The target was a TetR family transcriptional regulator from Actinomycetota.

Target sequence: MNTRPLSLTDDSPVERGDAARNRKRLLDAATQLVDEHGVDAVTMEAVATKAGVGKGTVFRRFGSRAGLMLALLDHSERELQHAFLFGPPPLGPGADPIERLVAFGRARIALVDVQGELLRAAESAGVRFSAPAHRVSLIHVQTLLREAGTVGDLPVLAQALLAPLDATLVLHQWRELGYPLERLADAWADLAQRMTRPAHR

Starting minibinder sequence: MDWKNMTLREAAEEFQKAYDAGLVDDDEVAEALSAKVREYLEGDPLAADYYLTVVEANGDDAEFLVELFRLFARLYGR

Structure prediction before any mutation:
């Protein structure tokens, strides 16, 4: 058996590659369970069965069901990010910047149902996405505003567009105030289009 | 890799070639691209910040980083 010193071999390319493939396989299986049966059906055993691994493997990777829920939340954010970076238009490159901006907001609002359930299942009130992931959304919106020729303080305007997309706020509007998610998405799209419209004509 | 006088587009092409040939690993690609992006996109600091922010959020998978670099070269390169 080939063994290396712990401090030097823990990050070997082969070991990182195997761990990354296993993590992705587990998260894909868990995402499929969410899509098919909802968040409450996702248990450590169900994921292990779906991924074809032992329950100990899932436990070692995620620690607990709450840890799995937080990992799924991060995974959903990374999937959205991949879509607006590399995916097909209008969310991804190759569409007008305003069309991309509208698609971004609609996609984020569409995720709120699942992301809200993941936050609840993790028993995490007020847990935010990691600061780097939030900064990616912010700078993506800022870049689209610039490409659209938007007049104003673009970094501040990007924050203003992102604030209404906060998952906690959208869940409150949807579940407590009774606004359908489609109505919230349409209103946000209208807001974004007004913000990017030239001041005069 | 002798990239100090290359354009961003040229650097992306050379890193892709070296990676495909097995001459560089993920860490070497990540380090080289991050060090060069600020210089290559100096006329577009927003695009440079965007690239580096995505790198910070996603780590050092060389396939992802090269794909990201090629995308930014296409969208924001000279």
């Amino acid at each position: 058996m080939n063994t290396r010193p712990l401090s030097l071999t823990d990050d070997s390319p082969v070991e990182r590659g195997d761990a990354a493939r296993n993590r992705k396989r587990l998260l894909d299986a868990a995402t499929q369970l969410v899509d098919e049966h909802g968040v409450d059906a996702v248990t450590m055993e169900a994921v292990a069965t779906k991924a074809g691994v032992g329950k100990g493997t899932v436990f070692r990777r995620f620690g607990s069901r709450a840890g799995l829920m937080l990992a799924l939340l991060d995974h959903s954010e990374r999937e959205l990010q991949h879509a607006f970076l590399f995916g097909p238009p209008p969310l991804g490159p190759g569409a007008d910047p305003i069309e991309r901006l509208v698609a971004f907001g609609r996609a984020r609002i569409a995720l709120v149902d699942v992301q809200g359930e993941l936050l609840r299942a993790a028993e995490s009130a007020g847990v935010r996405f990691s600061a780097p992931a939030h900064r990616v959304s912010l700078i993506h919106v800022q870049t689209l505003l610039r490409e659209a020729g938007t007049v104003g303080d673009l970094p501040v305007l990007a924050q203003a567009l992102l604030a209404p997309l906060d998952a906690t706020l959208v869940l409150h509007q949807w579940r407590e105030l009774g606004y359908p998610l489609e109505r919230l998405a349409d209103a946000w799209a209208d807001l974004a289009q007004r913000m990017t419209r030239p001041a005069h004509r | 890799m002798d990239w100090k006088n290359m354009t961003l587009r040229e650097a992306a092409e050379e890193f892709q070639k070296a990676y495909d040939a097995g001459l560089v690993d993920d860490d070497e690609v990540a380090e080289a691209l991050s060090a060069k992006v600020r210089e290559y996109l100096e006329g577009d600091p927003l695009a440079a910040d965007y690239y580096l922010t995505v790198v910070e959020a996603n780590g050092d998978d060389a396939e992802f980083l090269v794909e990201l670099f090629r995308l930014f070269a296409r969208l924001y390169g000279r």

Every structure and every effect on binding described here was computed, not measured.

## Trial 1: L68Y

Leu68, in the binder's helix 4, rested against the target's Phe86 and was replaced with tyrosine. Versus the starting design, the L68Y variant was predicted to be the stronger binder, and it became the best design so far. Tyr68 reached the target's Leu85 as well as Phe86, so the larger ring probably covered more of this hydrophobic patch. Contacts also shifted elsewhere, including new salt bridges from the binder's Asp25 and Asp60 to the target's Arg16 and Arg78, respectively.

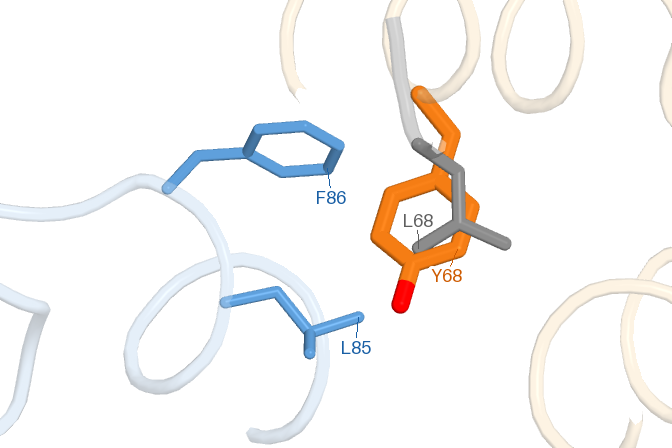
L68Y, with the old side chain in gray, the new one in orange, and the target's Leu85 and Phe86 in blue. Throughout, dashed lines are the polar contacts of just the one model drawn; some don't hold up in repeat predictions, and the text doesn't count them.

## Trial 2: T53S/Y68L/F72V

The binder's Thr53, in helix 3, lay against the target's Arg135, Val136 and Ile139. In helix 4, Tyr68 covered the target's Leu85 and Phe86, while Phe72 had no lasting contact. The binder with T53S/Y68L/F72V was predicted to outbind the best design so far and was carried forward.

Ser53 gave up the target's Ile139 and the restored Leu68 gave up Leu85, but the binder's Phe64 gained the target's Gln81 and His82. Smaller side chains may have let the helices settle differently, although no single replacement could be credited.

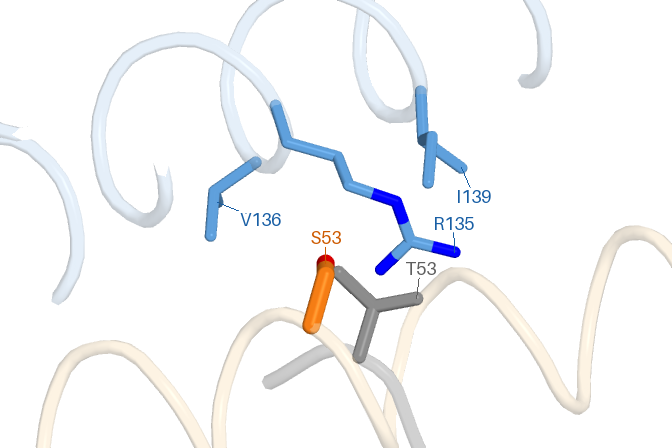
T53S beside the target's Arg135, Val136 and Ile139.

## Trial 3: D60E

Asp60, in a binder loop, formed a salt bridge with the target's Arg78. Lengthening it through D60E made no clear difference to predicted complex formation, and aspartate stayed. Glu60 lost the bridge and only grazed the target's Ala20, suggesting that this charge pair contributed little.

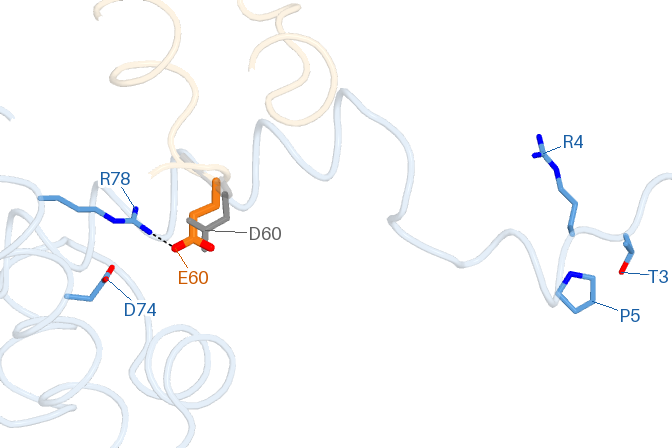
D60E with the target's Arg4, Asp74 and Arg78.

## Trial 4: E56K

The binder's Glu56, in helix 3, leaned on the target's Pro132, and lysine reversed its charge. The E56K variant was expected to bind about as strongly as the best design so far and was not kept. Lys56 had no stable partner on the target, so the proline contact appeared dispensable.

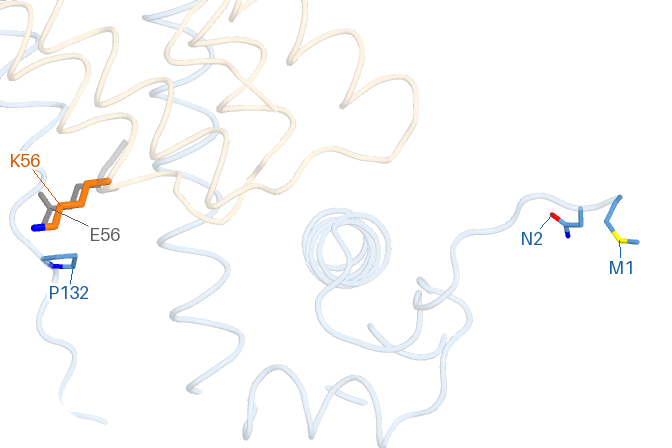
E56K with the target's Met1, Asn2 and Pro132.

## Trial 5: Y19V/L23R/R70Q

On the binder, Tyr19 in helix 1 brushed the target's Arg21, loop residue Leu23 met the target's Val14, and Arg70 in helix 4 had no lasting contact. Versus the best design so far, Y19V/L23R/R70Q was modelled as an equally good binder and was set aside. None of the new residues engaged the target, and the binder's Asp25 lost its bridge to the target's Arg16. This stretch of the target probably supplied little of the predicted affinity.

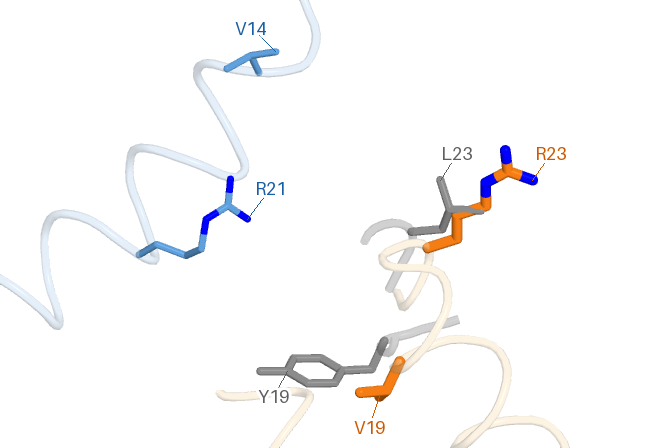
L23R and Y19V with the target's Val14 and Arg21.

## Trial 6: D44P

Asp44, in the loop before the binder's helix 3, made a salt bridge with the target's Arg146. The binder with D44P was predicted to underperform the best design so far, so Asp44 remained. Pro44 made no sustained contact with the target. Losing the charge pair was the likely cost, though proline also restricts the backbone and may have strained the loop.

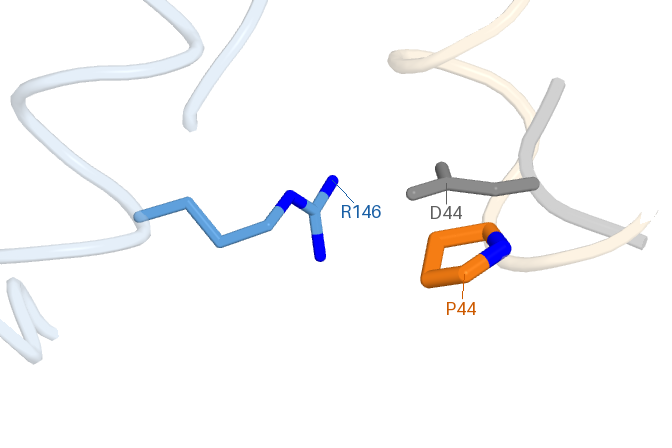
D44P beside the target's Arg146.

## Trial 7: D26L/L46I/D60E

The binder's Asp26, in helix 2, had no regular partner. Its Leu46, in helix 3, sat against the target's Gln142 and Arg146, and its Asp60 paired with the target's Arg78. The computed consequence of D26L/L46I/D60E was a loss in binding, and the set was dropped.

Leu26 reached the target's Gly17, but Ile46 only skimmed the surface and Glu60 lost the salt bridge. Since D60E alone had been neutral, suspicion fell on the other replacements. Isoleucine branches closer to the backbone than leucine and may have fitted less snugly.

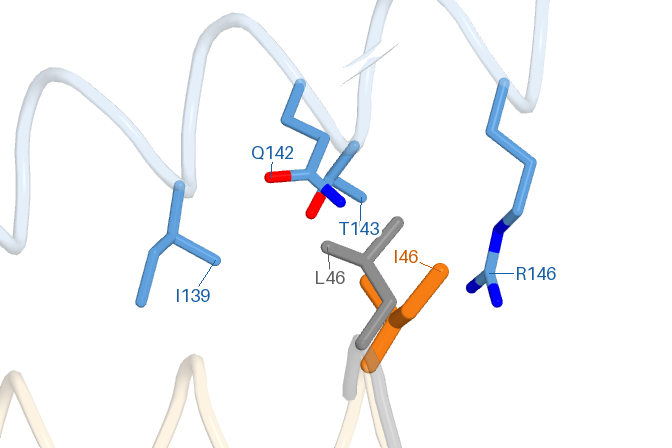
L46I with the target's Ile139, Gln142, Thr143 and Arg146.

## Trial 8: G22W/Y50V/N58Y

The binder's loop residue Gly22 lay just within reach of the target's Val14 and Arg21. In helix 3, Tyr50 nestled among the target's Leu85, Ile139, His140 and Thr143 and hydrogen-bonded to His140, while Asn58 hydrogen-bonded to the target's Gln81. The G22W/Y50V/N58Y variant was predicted to bind far less strongly than the best design so far and was discarded.

It could not be placed reliably on the target. Valine has neither tyrosine's reach nor its hydroxyl, making Y50V a plausible cause, but the bulky replacements at 22 and 58 could also have interfered.

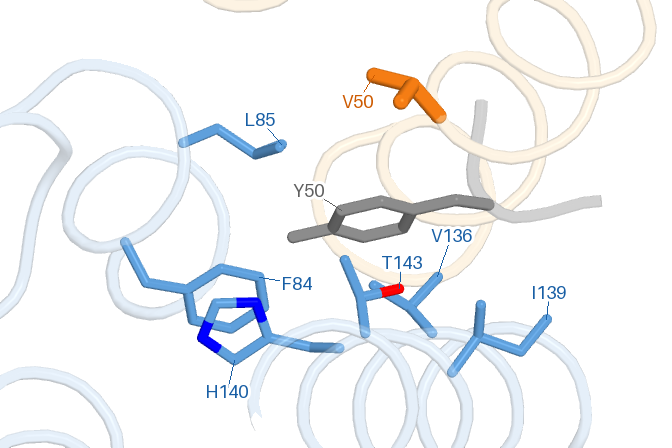
Y50V, laid onto the earlier design's pose, with the target's Leu85, Ile139, His140 and Thr143.

## Trial 9: L23N/D49E/E67K

The binder's Leu23 touched the target's Val14, and Asp49 in helix 3 paired with the target's Arg135. Glu67, in helix 4, lay against the target's His82 and Phe86 and hydrogen-bonded to the histidine. Versus the best design so far, L23N/D49E/E67K was predicted to bind about equally well and was not adopted.

Asn23 lost its contact, while Glu49 kept the salt bridge and added the target's Ile139. Lys67 still met Phe86 and hydrogen-bonded to His82, hinting that this bond mattered more than the sign of the charge.

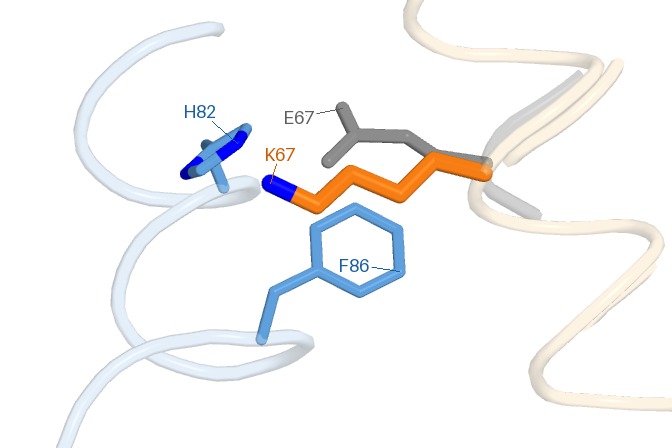
E67K beside the target's His82 and Phe86.

## Trial 10: E67Y

The binder's Glu67, with its hydrogen bond to the target's His82 and its contact with Phe86, was next replaced alone. The binder with E67Y was predicted to fall far short of the best design so far, and glutamate stayed. Tyr67 kept Phe86 but lost His82 altogether. Glutamate and lysine both carry a polar tip on a flexible chain, whereas the rigid ring probably could not bring its hydroxyl to the histidine.

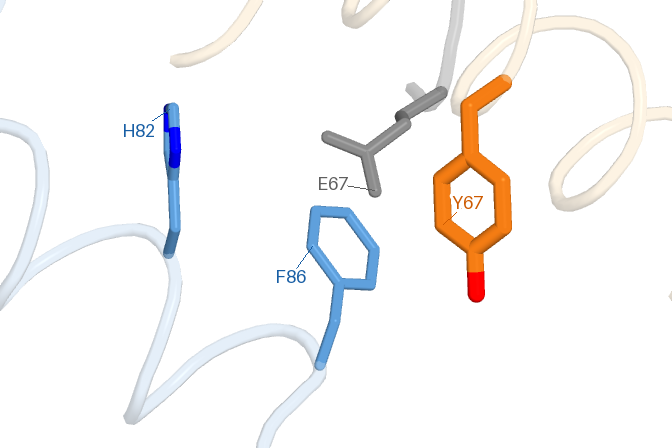
E67Y beside the target's His82 and Phe86.

## Trial 11: F64M

Phe64, in the binder's helix 4, spread across the target's Gln81, His82, Leu85 and Phe86. F64M left predicted complex formation essentially unchanged and was not retained. Met64 touched only His82 and Phe86, so a flexible hydrophobic side chain seemed an adequate stand-in for the ring.

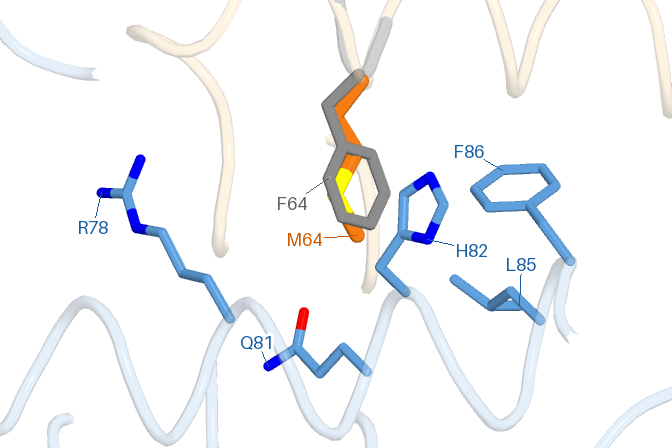
F64M with the target's Gln81, His82, Leu85 and Phe86.

## Trial 12: D26N

The binder's Asp26, in helix 2, had no persistent contact, and asparagine removed its charge while preserving its shape. The D26N variant was expected to bind about as strongly as the best design so far, which stayed in place. Asn26 merely brushed the target's Ala20, consistent with a position at the rim of the interface.

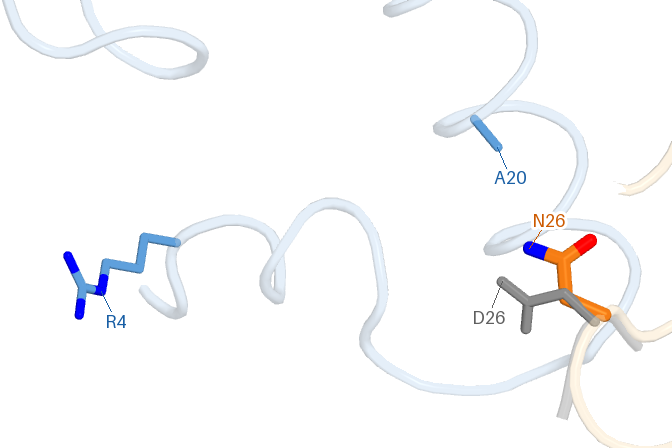
D26N with the target's Arg4 and Ala20.

## Trial 13: Y19W

Tyr19, in the binder's helix 1, made only glancing contact with the target's Arg21. Versus the best design so far, the Y19W variant was computed to be a comparable binder and was left behind. Trp19 lay more fully against Arg21, and the binder's Asp26 gained a salt bridge to the target's Arg16. Adding contacts in this region apparently mattered as little as removing them had in trial 5.

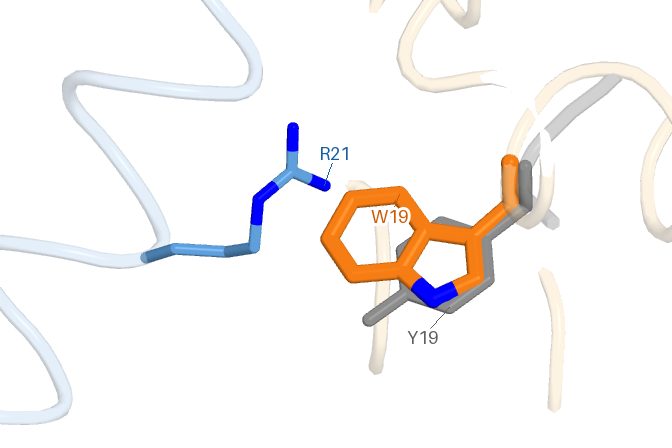
Y19W beside the target's Arg21.

## Trial 14: L23M/S53Q/L68Y

The binder's Leu23 met the target's Val14, its Ser53 met Arg135 and Val136, and its Leu68 met Phe86. The binder with L23M/S53Q/L68Y was predicted to underperform the best design so far by a wide margin and was dropped.

Met23 only grazed the target's Pro13 and Val14. Gln53 hydrogen-bonded to Arg135 and reached the target's Ile139 but left Val136, while Tyr68 again added the target's Leu85. The binder's Phe64 lost the target's Gln81. These contacts did not readily explain so large a loss. Because L68Y had helped earlier and position 23 had tolerated change, glutamine's extra bulk was a reasonable but unproven suspect.

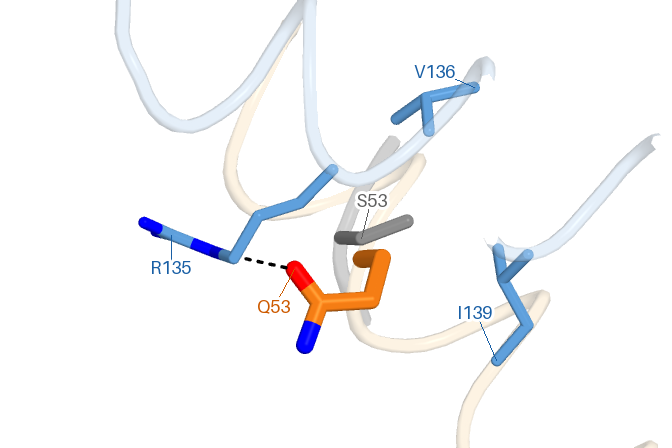
S53Q with the target's Arg135, Val136 and Ile139.

## Trial 15: L46E/Y50E/S53E

Along the binder's helix 3, Leu46 touched the target's Gln142 and Arg146, Tyr50 occupied the patch around Leu85 and His140, and Ser53 faced Arg135 and Val136. For L46E/Y50E/S53E, the predicted consequence was a large loss in binding against the best design so far, and the variant was rejected.

The binder shifted on the target. Glu46 lost contact, Glu50 moved against Arg135, and Glu53 formed a salt bridge with that arginine, while the binder's Asp44 lost its bridge to Arg146. Burying carboxylates against a largely hydrophobic surface is costly, which probably drove the shift and outweighed the new charge pairs.

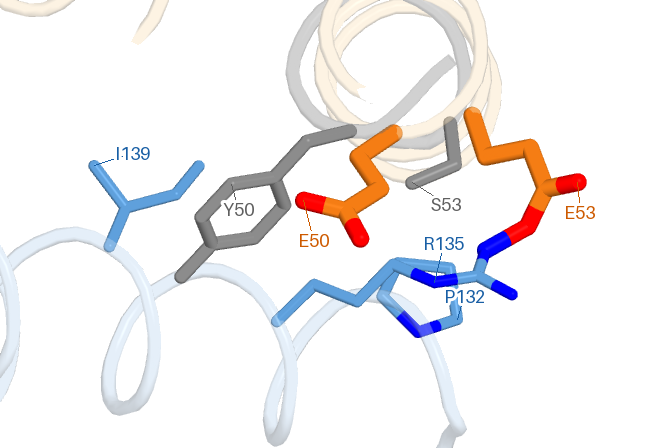
Y50E and S53E, with the old binder laid onto the new pose, beside the target's Pro132, Arg135 and Ile139.

## Trial 16: G22W/D25L/S53D

In a binder loop, Gly22 skimmed the target's Val14 and Arg21, and Asp25 touched the target's Pro13 and paired with Arg16. The binder's Ser53 lay against the target's Arg135 and Val136. The G22W/D25L/S53D variant was predicted to bind far less strongly than the best design so far and was not kept.

No dependable arrangement of the complex emerged, as in the other trial containing G22W. Tryptophan may have distorted the loop, or aspartate may have been poorly tolerated beside Val136, but neither effect could be separated from that of D25L.

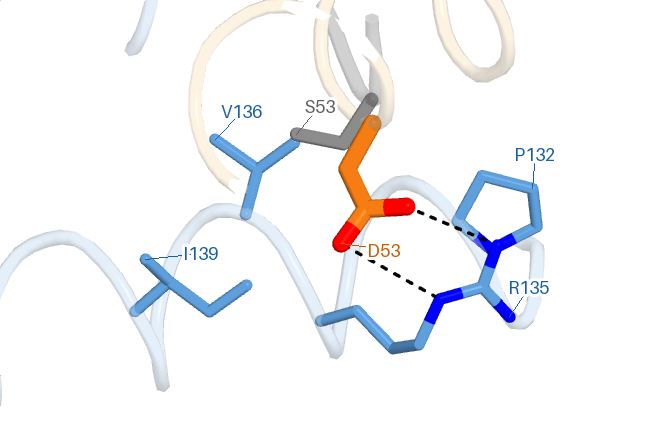
S53D with the target's Pro132, Arg135, Val136 and Ile139.

## The final design

The best design overall came from trial 2 and differed from the start by T53S/F72V, position 68 having returned to leucine. It was predicted to bind far better than the starting design, and its interface was modelled with confidence.

Final sequence: MDWKNMTLREAAEEFQKAYDAGLVDDDEVAEALSAKVREYLEGDPLAADYYLSVVEANGDDAEFLVELFRLVARLYGR

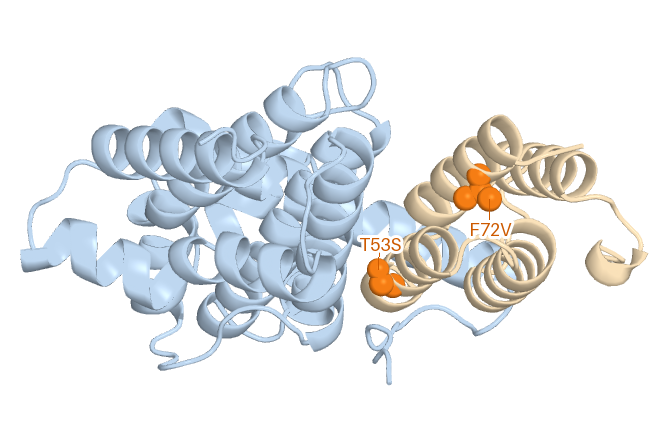
The whole final complex, with the target in pale blue, the binder in pale orange and the T53S/F72V side chains as orange spheres.

## What this target wants from a binder

The predictions favored a binder whose helices 3 and 4 covered the target's hydrophobic Leu85, Phe86, Val136 and Ile139. On helix 3, that meant leucine at 46, tyrosine at 50 bonding to the target's His140, a small residue such as serine at 53, and valine at 54, although none of these was tested alone. On helix 4, it meant phenylalanine or methionine at 64, hydrophobic side chains at 68 and 71, and a flexible polar residue at 67 able to hydrogen-bond to the target's His82. Among the salt bridges, the binder's Asp44 with the target's Arg146 had the best support, while binder positions 19, 23, 26, 56 and 60 tolerated change.

The predictions most directly disfavored proline at binder position 44 and tyrosine at 67. Combined replacements also argued, less certainly, against tryptophan at 22, isoleucine at 46, losing the ring at 50, enlarging 53, and placing acidic side chains at 46, 50 and 53, even with the target's arginines nearby.